# Mutating an antibody against a ribonuclease P protein

The surface this antibody covers runs from the end of a helix across neighboring strands and loops, and out to the target's C-terminal helix. It mixes exposed aromatic rings with charged side chains. The target is the ribonuclease P protein component of a Flavobacteriales bacterium, and the binder is an antibody Fv. All structures and outcomes here come from computational prediction, with no experiment to confirm them.

Target sequence: MELNYVFPKSEKLTHQKLFDVLFKTGNRAFQYPVLAIWSYADLQHDVRAQIGFSAPKKHFKKAHDRNRIKRWIRESYRTQSGDLKNTLLQKNKQIVIHFITVKNDNISFDLIQPKIKLLLNEITEQVMNAE

Starting antibody: VH: QVQLQQSDAELVKPGASVKISCKASGYTFTRYNIHWAKQKPEQGLEWIGYIDPILGITKYNEKFKGKATLTADKSSSTAYMQLNSLTSEDSAVYFCKRGFLDHWGQGTTLTVSS VL: DIQMTQSPASLSVSVGETVTITCRASENIFDMLAWYQQKQGKSPQLLVYAADKRADGVPSRFSGSGSGTQYSLKINSLQSEDFGSYYCQHDLSSPLTFGGGTRLEIK

Numbering runs sequentially along each chain instead of following an antibody scheme. Each variant is built on and compared with the parent, the best design so far.

## Heavy-chain R31L + D102Q + light-chain F30I

What happens when two charged residues turn neutral and a ring becomes aliphatic? The variant ranks far worse. In the parent, heavy-chain Arg31 forms a salt bridge with target Asp42, heavy-chain Asp102 rests against target Thr25, and light-chain Phe30 meets target Phe30, Tyr32 and Val102. Leucine cannot make that bridge and isoleucine lacks a flat face, but the variant has no reliable placement to show which matters.

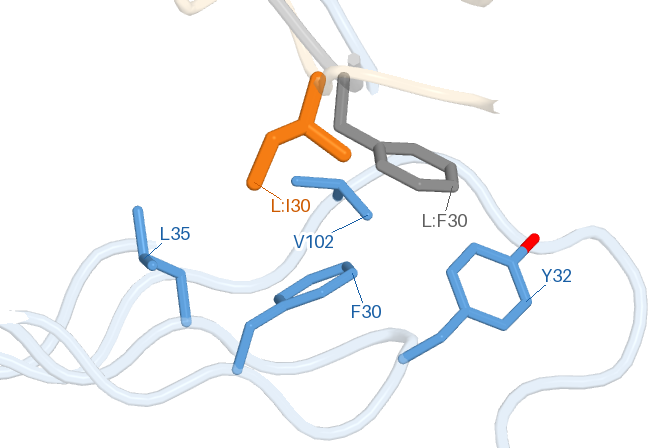
Light-chain F30I near target Phe30, Tyr32, Leu35 and Val102, with the old side chain gray, the new one orange and the target blue. In every panel, a dashed line is a polar contact in that particular model; the description keeps to bonds found in a majority of the models.

## Heavy-chain I54L + L101F

How do two hydrophobic swaps fare? They are predicted to impair binding severely. Ile54, in CDR-H2, lies against target Tyr40. Leu101, in CDR-H3, contacts target Phe23 and Lys24 and shares a backbone hydrogen bond with the latter. The new binding mode is uncertain, though shape may matter here as much as hydrophobicity.

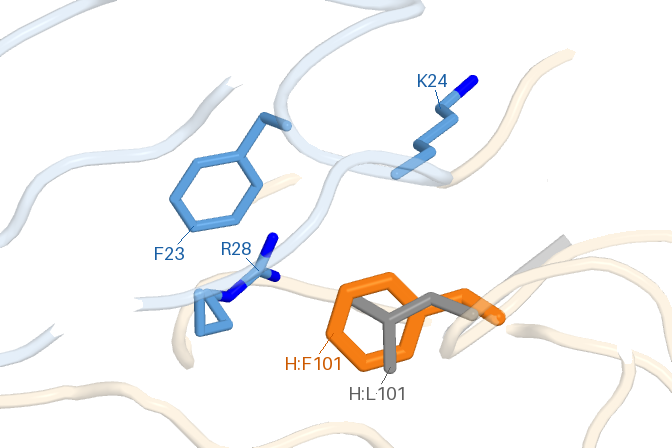
Heavy-chain L101F with target Phe23, Lys24 and Arg28.

## Heavy-chain Y50L + G99V

Can CDR-H2 and CDR-H3 take aliphatic side chains at these positions? The pair is computed to be highly unfavorable, with no dependable complex. Tyr50 only grazes target Asn27, and Gly99 skims target Lys24 and Thr25. Such faint contacts do not explain the drop; the loops' own shapes may be involved.

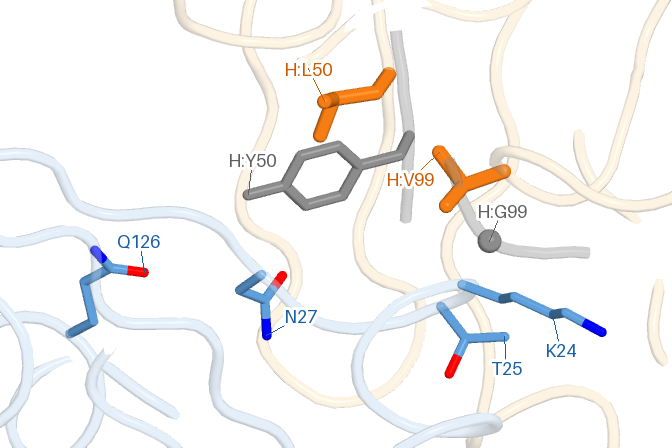
Heavy-chain G99V and Y50L with target Lys24, Thr25, Asn27 and Gln126.

## Heavy-chain R98K + light-chain M32L

Are two conservative substitutions tolerated? This variant ranks far below the parent and cannot be docked with confidence. Heavy-chain Arg98 has no consistent target contact, while light-chain Met32, in CDR-L1, nestles among target Phe23, Arg28 and Leu35. Branched leucine may fit less well than flexible methionine, although the lysine could also be responsible.

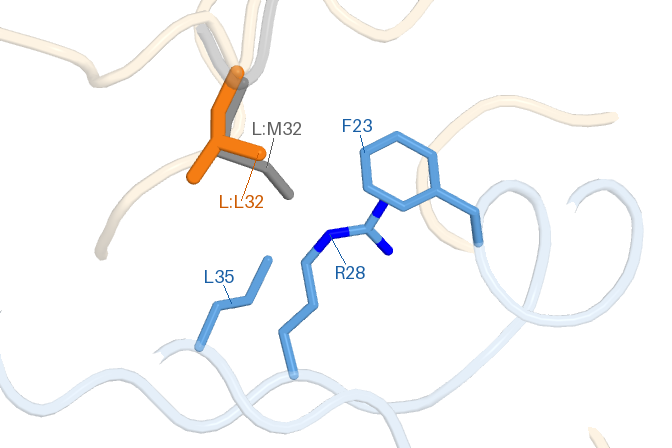
Light-chain M32L beside target Phe23, Arg28 and Leu35.

## Heavy-chain Y50F + G99R

What about removing a hydroxyl and adding a long, positive side chain? Predicted binding is much impaired, and the pose is unresolved. Both original residues lie at the fringe of contact. Arginine at position 99 could crowd the loop or repel target Lys24, but its effect cannot be separated from Y50F.

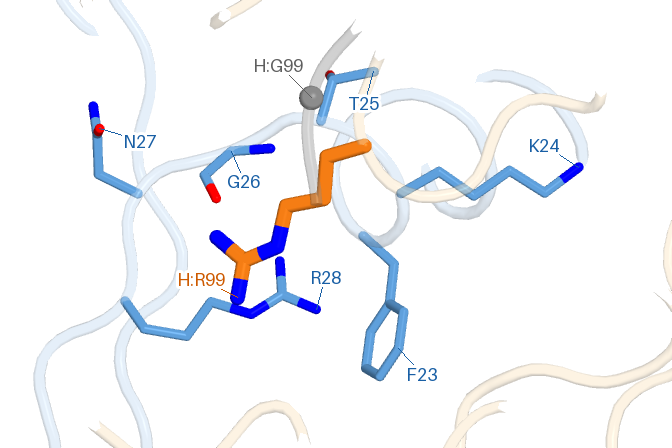
Heavy-chain G99R, overlaid on the parent's pose, with target Phe23 through Arg28.

## Heavy-chain R31F + light-chain M32E

How does trading a positive charge in CDR-H1 for a negative one in CDR-L1 work out? It is computed to be strongly unfavorable, leaving no trustworthy pose. Phenylalanine cannot keep heavy-chain Arg31's salt bridge to target Asp42. Glutamate might seem a partner for target Arg28, but it would also put charge beside the hydrophobic Phe23 and Leu35.

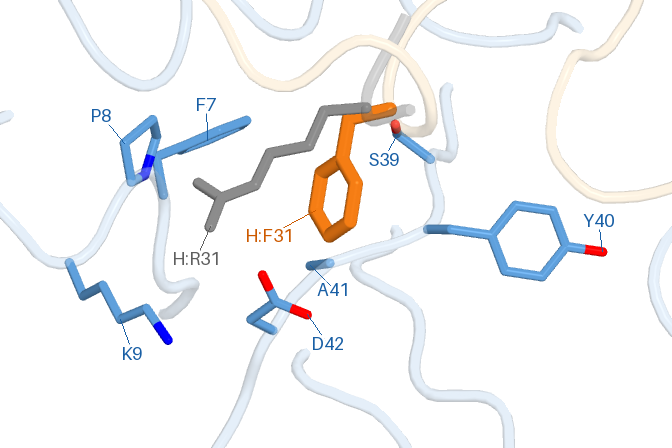
Heavy-chain R31F, superimposed on the parent's pose, near target Pro8, Tyr40 and Asp42.

## Light-chain F30W + Y49A

What follows from enlarging one ring and deleting another? The variant ranks worse. Trp30 keeps the contacts with target Phe30, Tyr32 and Val102 and also reaches Lys103. Framework Tyr49, however, had covered target Asp20, Phe23 and Lys24 and hydrogen-bonded to Asp20, whereas alanine merely brushes Phe23. Light-chain Asp31 also loses its hydrogen bond to target His59. The missing tyrosine plausibly outweighs any gain from tryptophan.

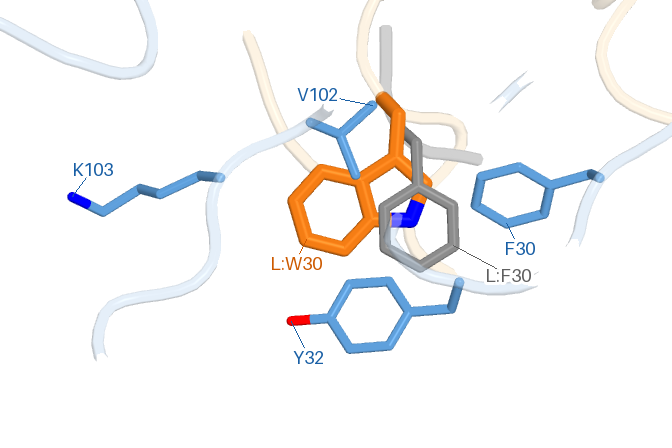
Light-chain F30W against target Phe30, Tyr32, Val102 and Lys103.

## Heavy-chain Y32I + I54N + F100T

Can the heavy chain exchange two rings and an isoleucine for other side chains? This combination is predicted to improve binding and becomes the parent. Ile32 maintains the contact with target Thr25. Asn54 trades packing on target Tyr40 for a hydrogen bond to Lys93. Thr100 still leans on target Arg28, and hydrogen-bonds to the target backbone at Gly26, whereas Phe100 did so at Lys24.

Elsewhere, heavy-chain Arg31 and Ile57 gain packing against target Asp42 and Asn129, respectively. Small polar groups may suit these sites, but no single mutation can claim the gain.

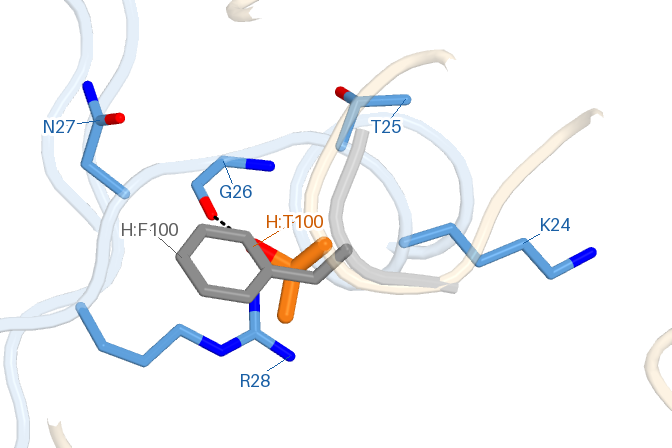
Heavy-chain F100T alongside target Lys24 through Arg28.

## Heavy-chain G99S + light-chain D56G

What if one glycine is removed and another introduced? The result ranks below the parent. Heavy-chain Ser99 adds a hydrogen bond to target Lys24's backbone and touches Thr25, while light-chain position 56 remains marginal to Lys24. Heavy-chain Leu55 gains contact with target Gln126, and heavy-chain Lys74 pairs with Glu131.

Yet heavy-chain Arg31 loses its backbone bond to target Ser39 and its packing on Asp42, and heavy-chain Asn54 releases Lys93. Local gains may come at the cost of shifting the heavy chain.

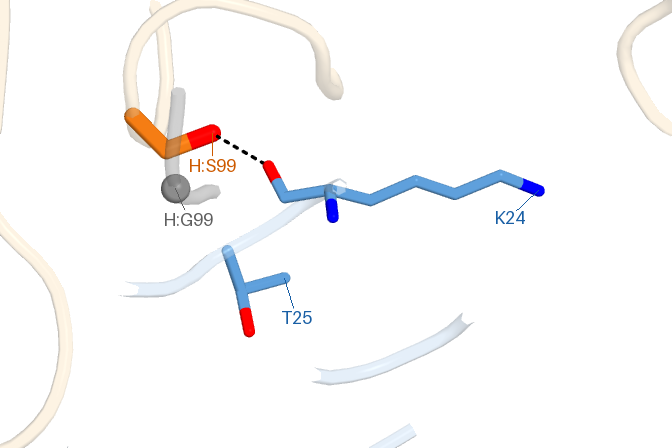
Heavy-chain G99S next to target Lys24 and Thr25.

## Heavy-chain R31N + I57N

Does asparagine suit CDR-H1 and CDR-H2? The pair is computed to be favorable and is carried forward. Asn31 replaces the salt bridge to target Asp42 with a hydrogen bond, keeps the backbone bond to Ser39 and settles against Tyr40. Heavy-chain Thr28 now bonds to Asp42 as well. Asn57 largely gives up isoleucine's packing on target Gln126 and Asn129.

The charge at position 31 is evidently dispensable. A polar partner for Asp42 may be what counts, which would also fit the leucine and phenylalanine variants.

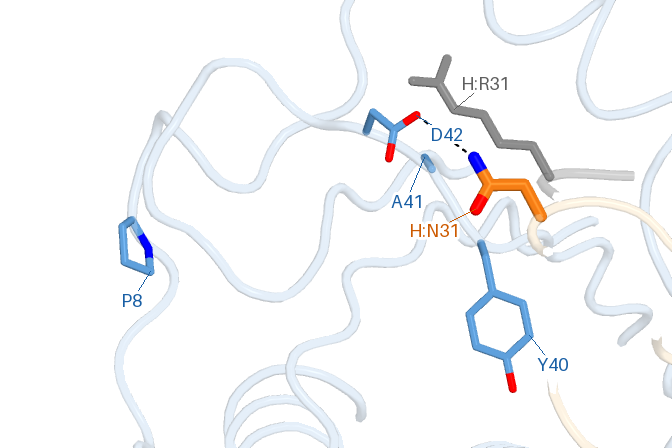
Heavy-chain R31N with target Pro8, Tyr40, Ala41 and Asp42.

## Heavy-chain D52I + light-chain M32Q

What comes of making one site hydrophobic and another polar? Binding is predicted to suffer. Heavy-chain Ile52, like the aspartate before it, hardly reaches target Tyr40. Light-chain Gln32 keeps target Leu35 but lets go of Phe23 and Arg28, and heavy-chain Leu101 also loses Phe23. Uncovering that ring is a likely cost.

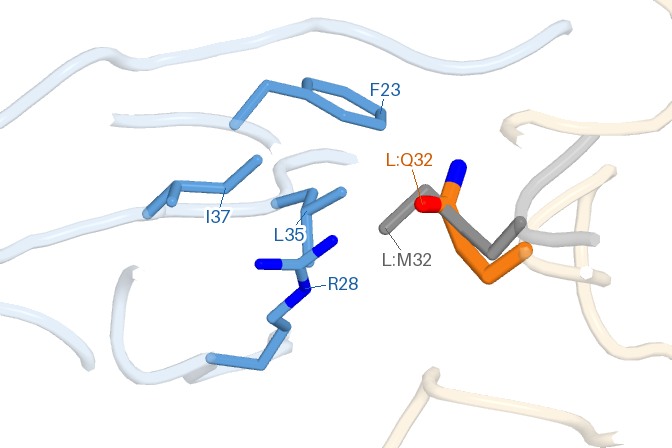
Light-chain M32Q among target Phe23, Arg28, Leu35 and Ile37.

## Light-chain A55E + D91S

Can a negative charge move from CDR-L3 to CDR-L2? The move ranks worse. Glu55 forms a salt bridge with target Lys24, where alanine had no lasting contact. Ser91 keeps the backbone bond to target Arg28 but reduces aspartate's salt bridge to a hydrogen bond, and light-chain Met32 slips off Arg28. The new charge pair apparently does not compensate.

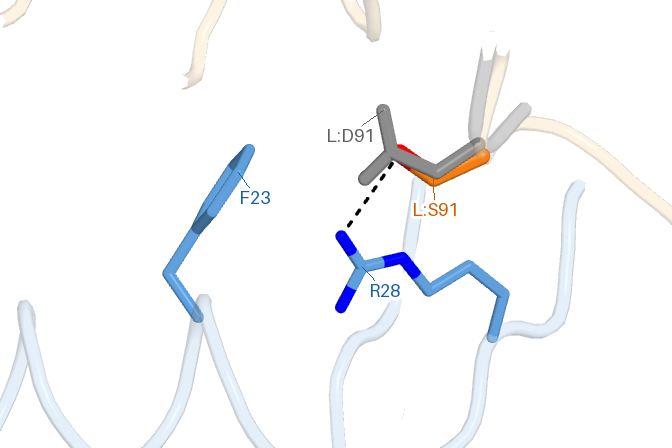
Light-chain D91S with target Phe23 and Arg28.

## Heavy-chain L55I + L101F

How does the current parent respond to replacing two leucines? The change is computed to be very unfavorable. Ile55 preserves contact with target Asn129 and Ala130. Phe101 holds on to target Lys24 but loses Phe23. Neighboring heavy-chain Thr100 leaves target Gly26 and Arg28 for the Lys24 backbone, and heavy-chain Asp102 loses its own bond there. Both L101F variants fare badly, suggesting that the ring disturbs CDR-H3, though neither tests it alone.

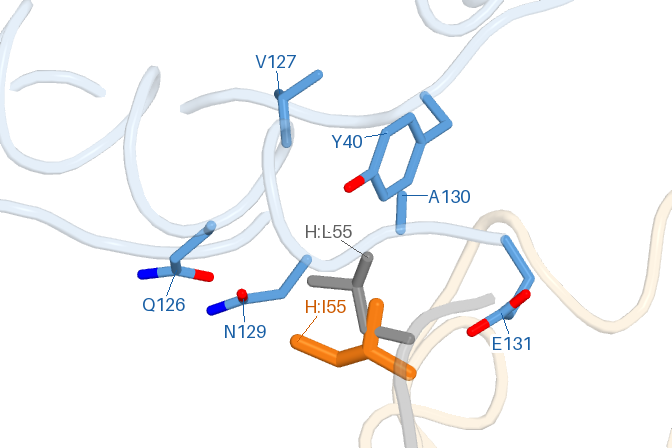
Heavy-chain L55I near target Tyr40, Gln126, Asn129, Ala130 and Glu131.

## Heavy-chain D52I + L55D

What if CDR-H2's aspartate shifts from position 52 to 55? This variant ranks better and becomes the parent. Ile52 now sits against target Tyr40. Asp55 gives up leucine's contact with target Asn129 but keeps Ala130, packs against and hydrogen-bonds to Tyr40, and makes a backbone bond with Glu131.

Heavy-chain Asn54 adds a backbone bond to target Lys93, and heavy-chain Thr100 adds one to Lys24. These gains seem to outweigh the bonds lost by heavy-chain Thr28 and Asp102, and the approach of heavy-chain Lys74 to the like-charged Lys93. D52I also appeared in a losing variant, so its value may depend on its partner.

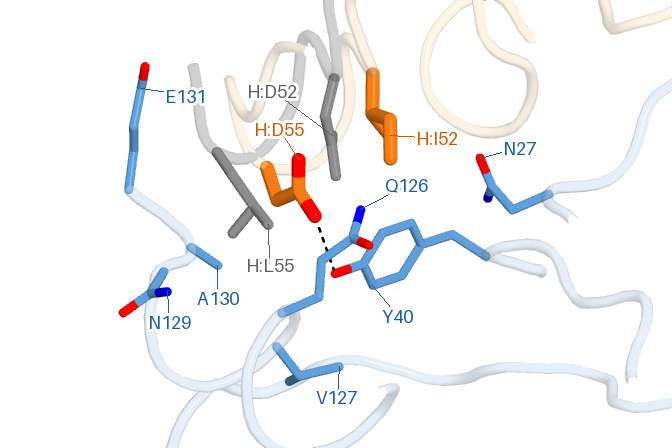
Heavy-chain L55D and D52I with target Tyr40, Asn129, Ala130 and Glu131.

## The resulting design

The best design carries heavy-chain R31N + Y32I + D52I + I54N + L55D + I57N + F100T, with the light chain unchanged. It ranks far above the start, and its interface is predicted with confidence.

Final antibody: VH: QVQLQQSDAELVKPGASVKISCKASGYTFTNINIHWAKQKPEQGLEWIGYIIPNDGNTKYNEKFKGKATLTADKSSSTAYMQLNSLTSEDSAVYFCKRGTLDHWGQGTTLTVSS VL: DIQMTQSPASLSVSVGETVTITCRASENIFDMLAWYQQKQGKSPQLLVYAADKRADGVPSRFSGSGSGTQYSLKINSLQSEDFGSYYCQHDLSSPLTFGGGTRLEIK

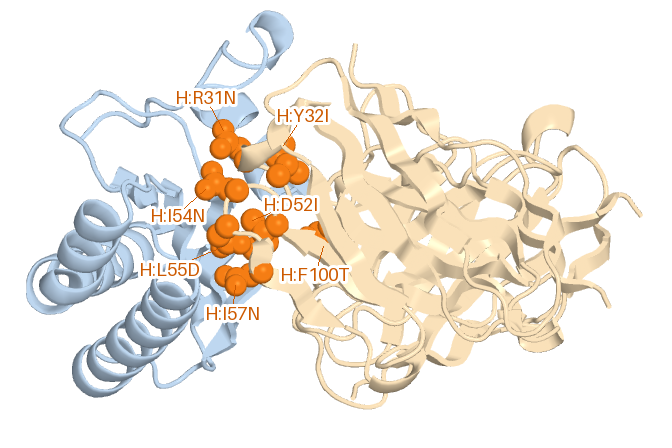
The final complex, with the target pale blue, the antibody pale orange and mutated side chains as orange spheres.

## What this target wants

The predictions favor keeping target Phe23 covered by heavy-chain Leu101 and light-chain Met32 and Tyr49, with an aromatic light-chain residue 30 against target Phe30 and Tyr32. They also favor acidic partners for the target's positive charges: light-chain Asp91 for Arg28, and light-chain Asp31 and Asp52 for Lys58.

On the heavy chain, compact hydrogen-bonding residues are preferred: Asn31 at target Asp42, Asn54 at Lys93, Asp55 beside Ile52 at Tyr40, and Thr100 at the Gly26 backbone.

Because mutations always came in groups, the cautions are inferences. The predictions argue against a hydrophobic heavy-chain residue 31, any side chain on heavy-chain Gly99 and a ring at heavy-chain 101. On the light chain, they discourage replacing Met32, truncating Tyr49 or neutralizing Asp91.